The target is a pentapeptide repeat-containing protein from Rhodobacterales.

Target sequence: MLGRCSGCTFEQMDLTGRKLTGIDLTEAQLRDVDFSEAGLNLSLFDQATLENVSFASADLTGASFTGAKLINVTFENAVLKAAVFEDAILIDTDLDAGIYCNTQVPDETMVSTECD

Starting minibinder: SEEIYQVVLLYLMDFVDLVSNNLVTKEQFKKYFKFFRNLRLDWFEQVEDGKSAEEIRKDLIKKTEDEYNKNKSKMSDKAKGVFQKFIEDLKKL

This is the structural model for those sequences.
Amino acid sequence: MLGRCSGCTFEQMDLTGRKLTGIDLTEAQLRDVDFSEAGLNLSLFDQATLENVSFASADLTGASFTGAKLINVTFENAVLKAAVFEDAILIDTDLDAGIYCNTQVPDETMVSTECD
Amino acid sequence: SEEIYQVVLLYLMDFVDLVSNNLVTKEQFKKYFKFFRNLRLDWFEQVEDGKSAEEIRKDLIKKTEDEYNKNKSKMSDKAKGVFQKFIEDLKKL
């Protein structure tokens, strides 16, 4: 459960389905990383740079992407309940593909859809 | 000091549950989420700096008490309860 790799570089990693609750990846650089179906509840990606990363169907409940830079990141069917993207920069990234419930999007608005 | 982090995660999840049930305002959510995020980052930094569990626990208690006292007049009873129980459990460690 407890993990930290602040400022680390992850490249070409398959982390699908991993249980990574509360992991601290603040200021990390991630390139070509697959988090599909991972448990990332309460994870920290603050100020991280993510390039070619998949969060497809991942659980990102309560996760923080404050100030992160997301380049070609996939959120298809990701659970974004109470997730925060304040000041995040999205490039070639469709955040709308995720499931919103009290989700804070980059322009600081809170978007709420069905929480099912 | 891992036990300290587990307590922080426990109460952050309680706060997430409050916002999910619309029991805190959006402004309160932003403030408290940022507080818990900074508290977690402070925990990680102090662990990396080699501080003892006791030093970290006392520091986090102080920071949480300061945040609570600064804002309690504007908190709902449920938010107060989360903070009070969080402080109580940190002190029991």

All structures and binding effects described here were computed rather than measured.

R40Q, in the binder's second helix, was predicted to improve binding greatly. The arginine had hydrogen-bonded to the backbone of target L42 while lying against target L42 and L44. Glutamine kept the hydrogen bond and the L44 contact, which suggests that a shorter, uncharged donor suited this leucine patch better. Elsewhere, binder M13, V16 and K26 gained contacts while V19 and F33 lost some. This mutant became the baseline, the design on which further edits were made and judged.

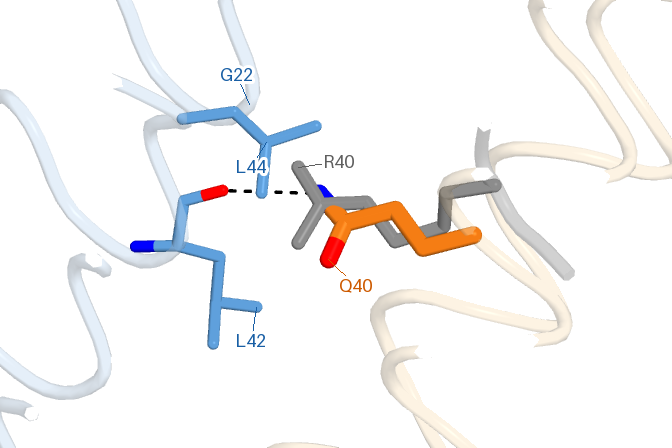
R40Q, with the old side chain in gray, the new one in orange, and target G22, L42 and L44 in blue. Throughout, dashed lines are the polar contacts of just the one model drawn; the text counts only contacts that most of the models share.

The R37K mutant's predicted binding fell far short of the baseline's. Arginine at this second-helix position had rested on target L44 and hydrogen-bonded to the backbone of target G62. Lysine stayed on L44 but exchanged that bond for a salt bridge to target D46 and a hydrogen bond to target S64. These look favorable and do not explain the drop, although binder V16, K26 and F44 lost contacts. The edit was set aside.

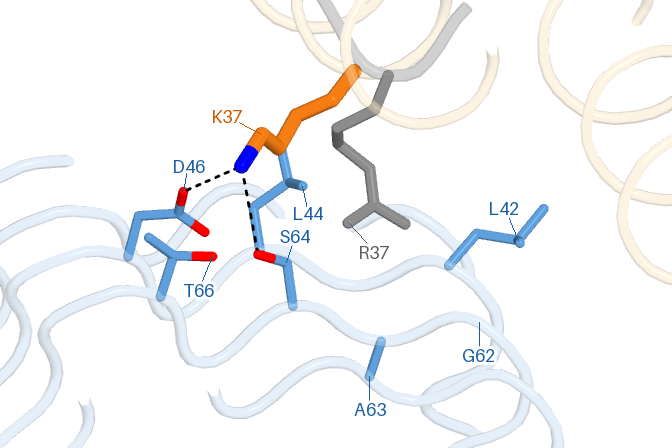
R37K among target L44, D46, G62 and S64.

With S20L and Q40K introduced, the binder's computed affinity fell sharply. Binder S20, in the first helix, had only grazed target K81, C101 and N102, while Q40 had bonded to the backbone of target L42. The mutant could not be placed reliably on the target. Returning a positive charge to position 40 may have hurt, but the effects of the edits could not be separated, and neither was kept.

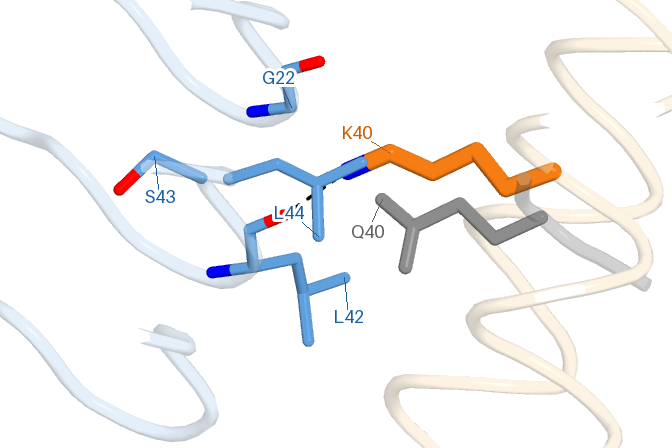
Q40K beside target G22, L42, S43 and L44.

With R37L, Q40M and F44Q, the binder was expected to bind far less tightly. No dependable complex emerged, leaving only the old contacts as a guide. Leucine and methionine cannot supply the side-chain hydrogen bonds that binder R37 and Q40 had made to the target backbone, and glutamine lacks the ring that F44 had laid against target R4, D24 and L44. The baseline stood.

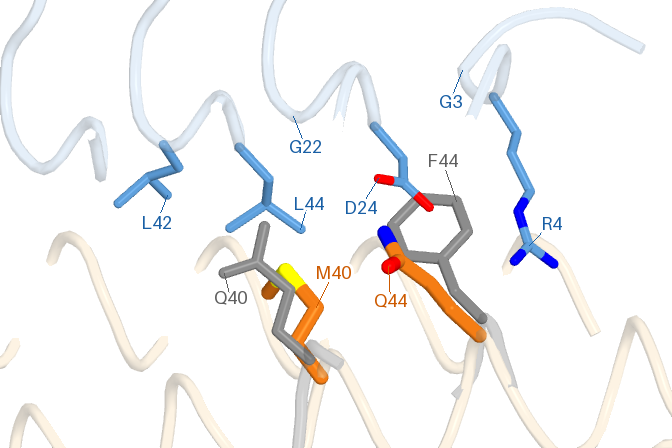
F44Q and Q40M with target R4, D24, L42 and L44.

The S20L substitution alone greatly reduced predicted affinity. Leucine reached target C101, which serine had barely brushed, and binder F29 and F33 gained contacts. However, binder M13 came away from target T61, and V16 from target K81, so the larger side chain may have shifted the first helix in this background. The edit was not retained, and it could have accounted for the earlier loss with Q40K.

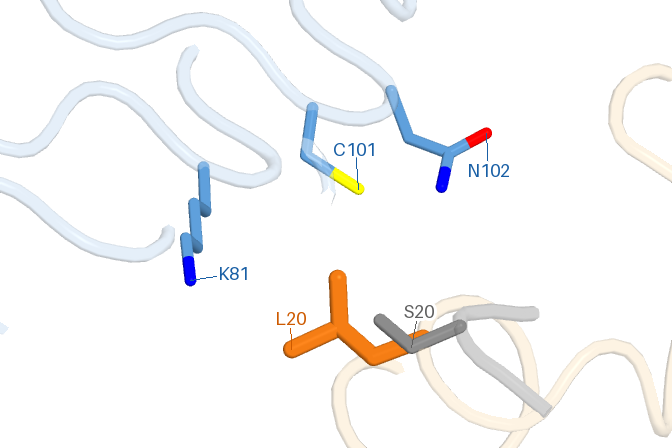
S20L near target K81, C101 and N102.

V16D and Q40W in the binder were expected to lower affinity severely. Binder V16 had sat against target K81 and A82, and the mutant had no clear binding position. Aspartate may have been costly to shield from water at that spot, while tryptophan may have been too bulky to reproduce glutamine's bond to the backbone of target L42. Both edits were dropped.

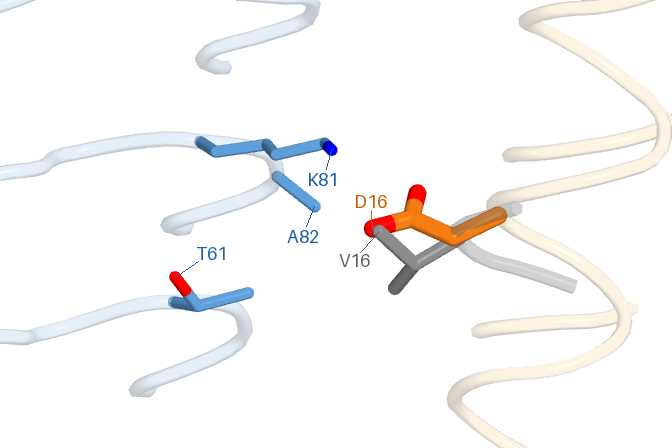
V16D next to target T61, K81 and A82.

F29L, R37S and E48Y together weakened modelled binding by a wide margin. Along the second helix, F29 had touched target M110, R37 had reached target L44 and G62, and E48 had formed a salt bridge with target R4. The new contacts were uncertain, but shorter side chains at 29 and 37 and the loss of charge at 48 could each have loosened the helix's hold. None was carried forward.

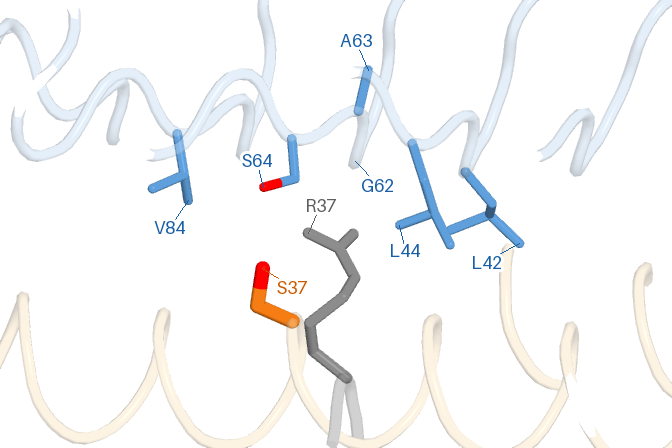
R37S with target L44, G62, S64 and V84.

The R37L mutant substantially underperformed the baseline in predicted binding. This edit alone left the binder without a trustworthy placement, and it was discarded. Leucine could in principle pack against target L44 as arginine had, but its side chain cannot hydrogen-bond to the backbone of target G62. The position seemed to need reach and a polar tip as well as a hydrocarbon surface.

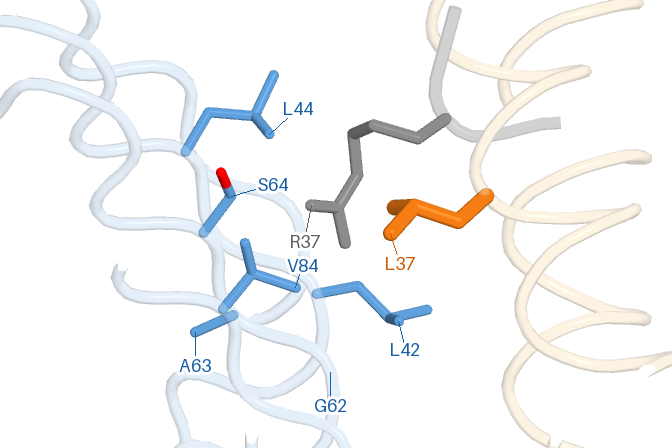
R37L beside target L42, L44, G62 and S64.

With Y5L, R37E and E48R introduced, predicted affinity dropped steeply. No reliable arrangement was found, and the baseline was unchanged. Binder Y5 had hydrogen-bonded to the backbone of target G22, which a leucine side chain cannot do. The other edits reversed charges, plausibly setting binder E37 against target D46 and binder R48 against target R4, so that like charges repelled.

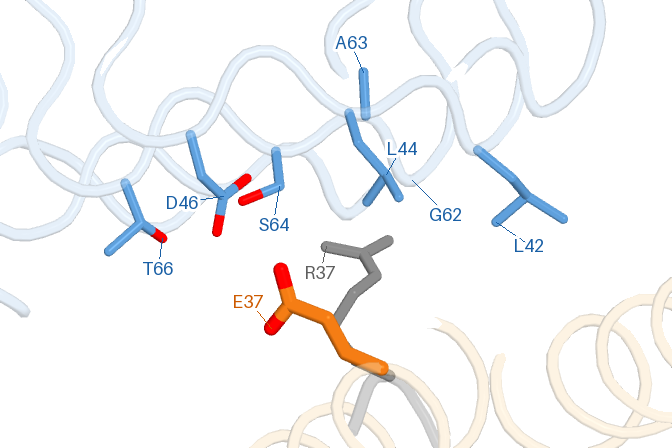
R37E among target L44, D46, G62 and S64.

With L12A, the binder was expected to bind about as tightly as before. Alanine in this first-helix position still touched target L42, suggesting that most of the leucine side chain was dispensable. Binder L9, V19 and F29 picked up contacts while V16, K26 and K30 gave some up. With no clear gain, the baseline kept its leucine.

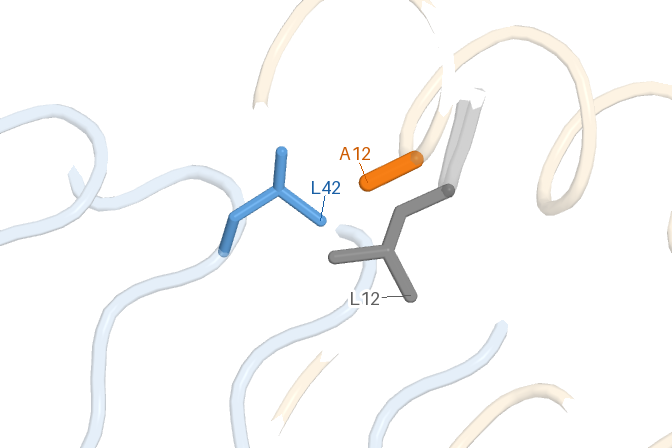
L12A next to target L42.

The Y5K, K26Y and F44H substitutions sharply reduced computed affinity. Binder Y5 had bonded to the backbone of target G22, K26 had bonded to target N102 and S112 while touching M110, and F44 had covered target R4, D24 and L44. The edits thus altered both ends of the interface at once. Without a credible model of the new complex, the loss could not be assigned to any one of them, and all were left behind.

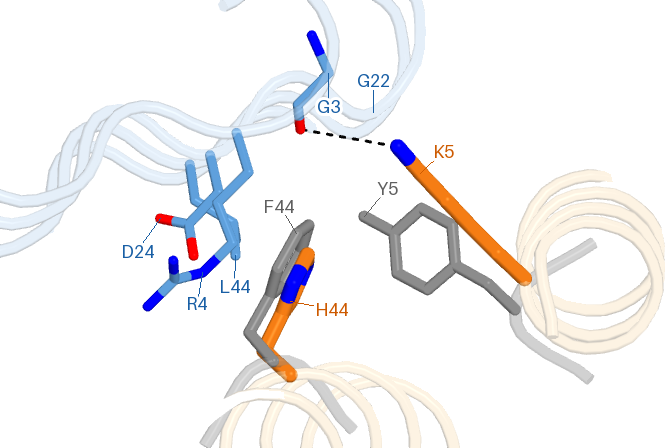
F44H and Y5K with target R4, G22, D24 and L44.

L9I, M13F and F44R in the binder were expected to lower affinity considerably. Binder L9 and M13 had both leaned on target L42, with M13 also reaching target T61. How the mutant would sit was unresolved. Isoleucine's branching and phenylalanine's rigid ring may have fitted that patch poorly, and arginine at binder position 44 would have brought a positive charge close to target R4. The baseline remained.

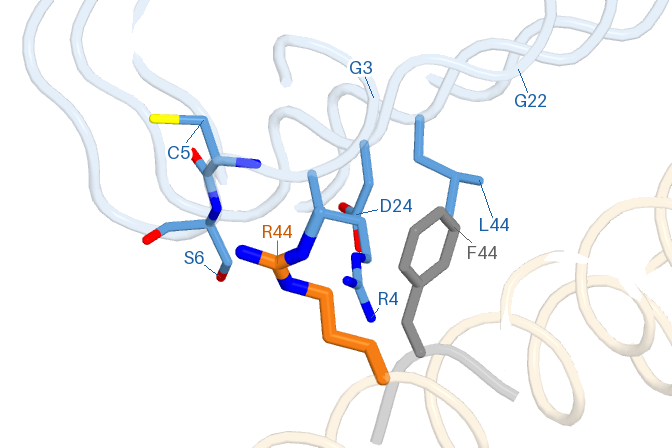
F44R near target G3, R4, D24 and L44.

L10K, S20L and R37K together improved predicted binding. Binder position 10 made no lasting target contact as either leucine or lysine. Where serine had hardly touched, L20 lay against target K81 and C101. K37 gave up arginine's bond to target G62 but stayed on target L44, paired with target D46 and hydrogen-bonded to target S64 and T66. Lysine's hydrocarbon stem and charged tip are a reasonable match for a leucine next to an aspartate.

Yet S20L and R37K had each been strongly unfavorable alone, despite making similar contacts. They may have accommodated each other, or L10K may have helped indirectly; the contacts did not settle which. All three edits entered the new baseline.

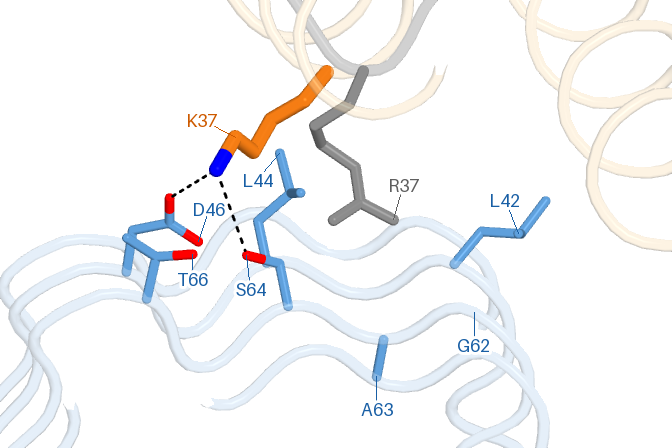
R37K with target L44, D46, S64 and T66.

The E48D mutant's predicted binding paralleled that of the new baseline. The shorter aspartate no longer lay along target R4 but preserved the salt bridge to it, and the backbone of binder F44 gained a hydrogen bond to the same arginine. The negative charge appeared to matter more than the length of the side chain. E48 stayed in the baseline.

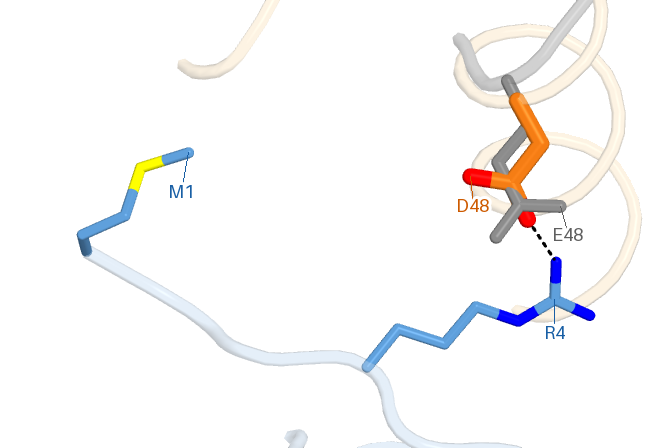
E48D beside target M1 and R4.

With L12A and E45D introduced, computed affinity rose greatly. Binder A12 again maintained the contact with target L42. In the second helix, E45 had only skimmed target R4, whereas D45 formed a salt bridge with it alongside binder E48. Binder N22 also gained a hydrogen bond to target N102, although M13, K37 and Q40 shed some contacts.

The new salt bridge is a plausible explanation, since a shorter acid has less flexibility to lose on binding. However, E45D was not tested alone, and L12A had been neutral on a different baseline, so the gain belonged to the pair. Both were carried forward.

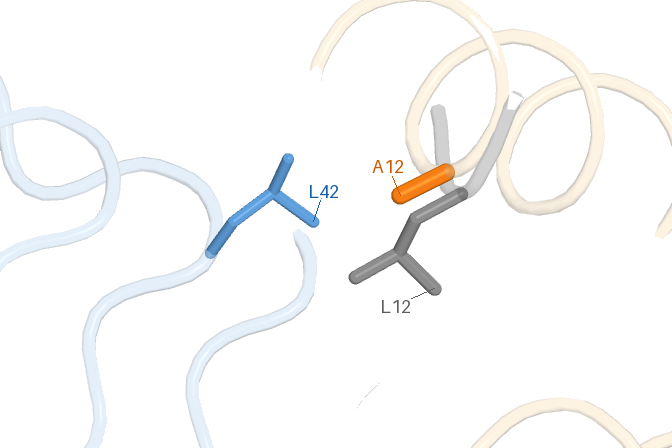
L12A alongside target L42.

With Y32F, the binder was expected to bind roughly as tightly as the baseline. Neither ring made a persistent contact with the target from this second-helix position, so removing the hydroxyl apparently cost the interface nothing. The tyrosine was retained.

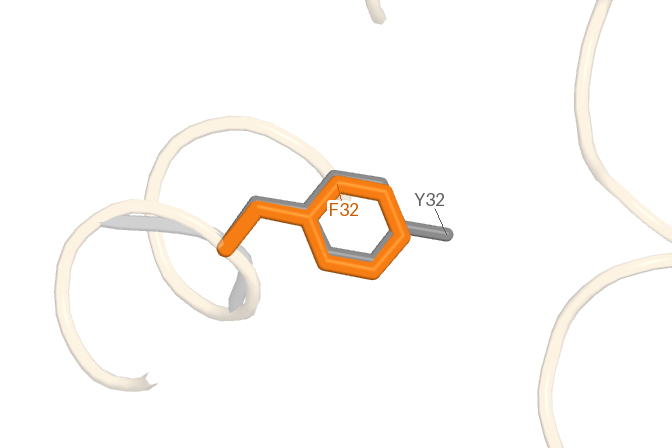
Y32F, with no target residue close enough to be drawn.

The N22L and F33I substitutions reduced predicted affinity. N22, in the loop between the binder's first and second helices, had hydrogen-bonded to target N102, which leucine merely brushed. Binder F33 had spread across target G62, S64 and V84, whereas isoleucine scarcely reached V84. A broad ring probably covers the surface left open by small glycine and serine residues better than a short, branched side chain does. Either loss could have mattered, and neither edit was kept.

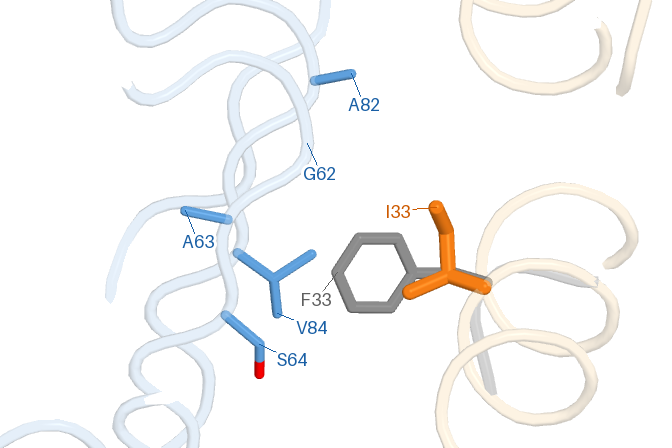
F33I among target G62, S64, A82 and V84.

F44Y in the binder was expected to leave affinity essentially intact. Tyrosine preserved the ring's contacts with target G3, R4 and D24 and added hydrogen bonds to the backbone of target G3 and G22. These brought no clear benefit, perhaps because a hydroxyl must give up bonds to water in order to make them. The baseline kept F44.

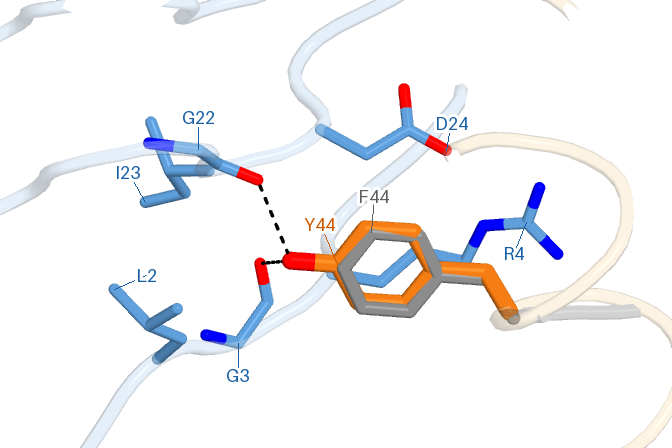
F44Y with target G3, R4, G22 and D24.

L9V, V16P and F33T severely weakened predicted binding. Binder L9 had rested on target L42, V16 on target A82, and F33 on target G62, S64 and V84. The mutant found no convincing position on the target. Valine and threonine would offer less surface for packing, and proline, which lacks a backbone amide hydrogen, probably disrupted the first helix. The edits were rejected.

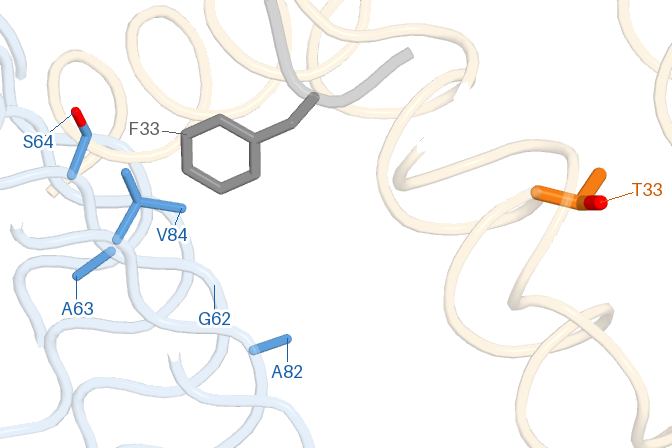
F33T near target G62, S64, A82 and V84.

The best design overall carried L10K, L12A, S20L, R37K, R40Q and E45D, and it was predicted to bind far better than the starting minibinder, through a confidently modelled interface.

Final sequence: SEEIYQVVLKYAMDFVDLVLNNLVTKEQFKKYFKFFKNLQLDWFDQVEDGKSAEEIRKDLIKKTEDEYNKNKSKMSDKAKGVFQKFIEDLKKL

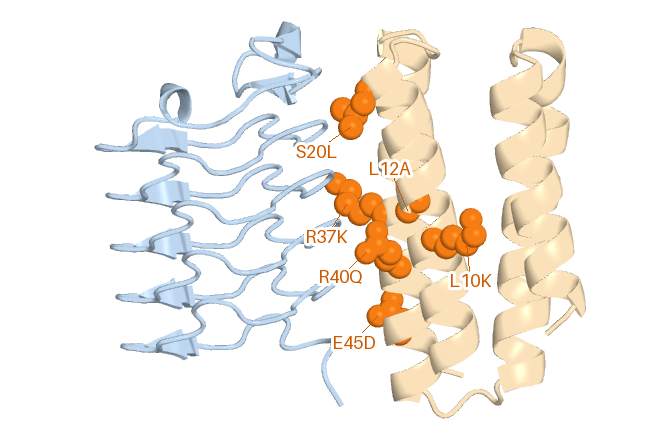
The final complex, with the target in pale blue, the binder in pale orange and the side chains that differ from the start as orange spheres.

The predictions favored a binder whose first helix presents a mostly nonpolar face: L9, A12 and M13 against target L42, and V16 and L20 around target K81, A82 and C101. Alanine was enough at position 12. Hydrogen bonds flanked this face, from binder Y5 to the backbone of target G22, and from binder N22 and the V19 backbone to target N102.

On the second helix, they favored aromatic rings interspersed with polar side chains. Binder F29 covered target A82, V84 and M110, F33 covered target G62, S64 and V84, and either phenylalanine or tyrosine served at position 44. Position 40 did best with glutamine bonded to the backbone of target L42. Position 37 called for a long, positively charged side chain near target L44 and D46, although lysine there, like leucine at 20, was favored only in the combination of K10, L20 and K37. Target R4 was best met by acids, with aspartate at binder position 45 and either glutamate or aspartate at 48.

The clearest things to avoid were arginine at binder position 40, leucine at 37, and S20L or R37K on its own. Less certainly, because these edits came in groups, the predictions also argued against reversing the charges at 37 and 48, placing aspartate or proline at 16, and exchanging the rings at 29, 33 and 44 for smaller or charged side chains.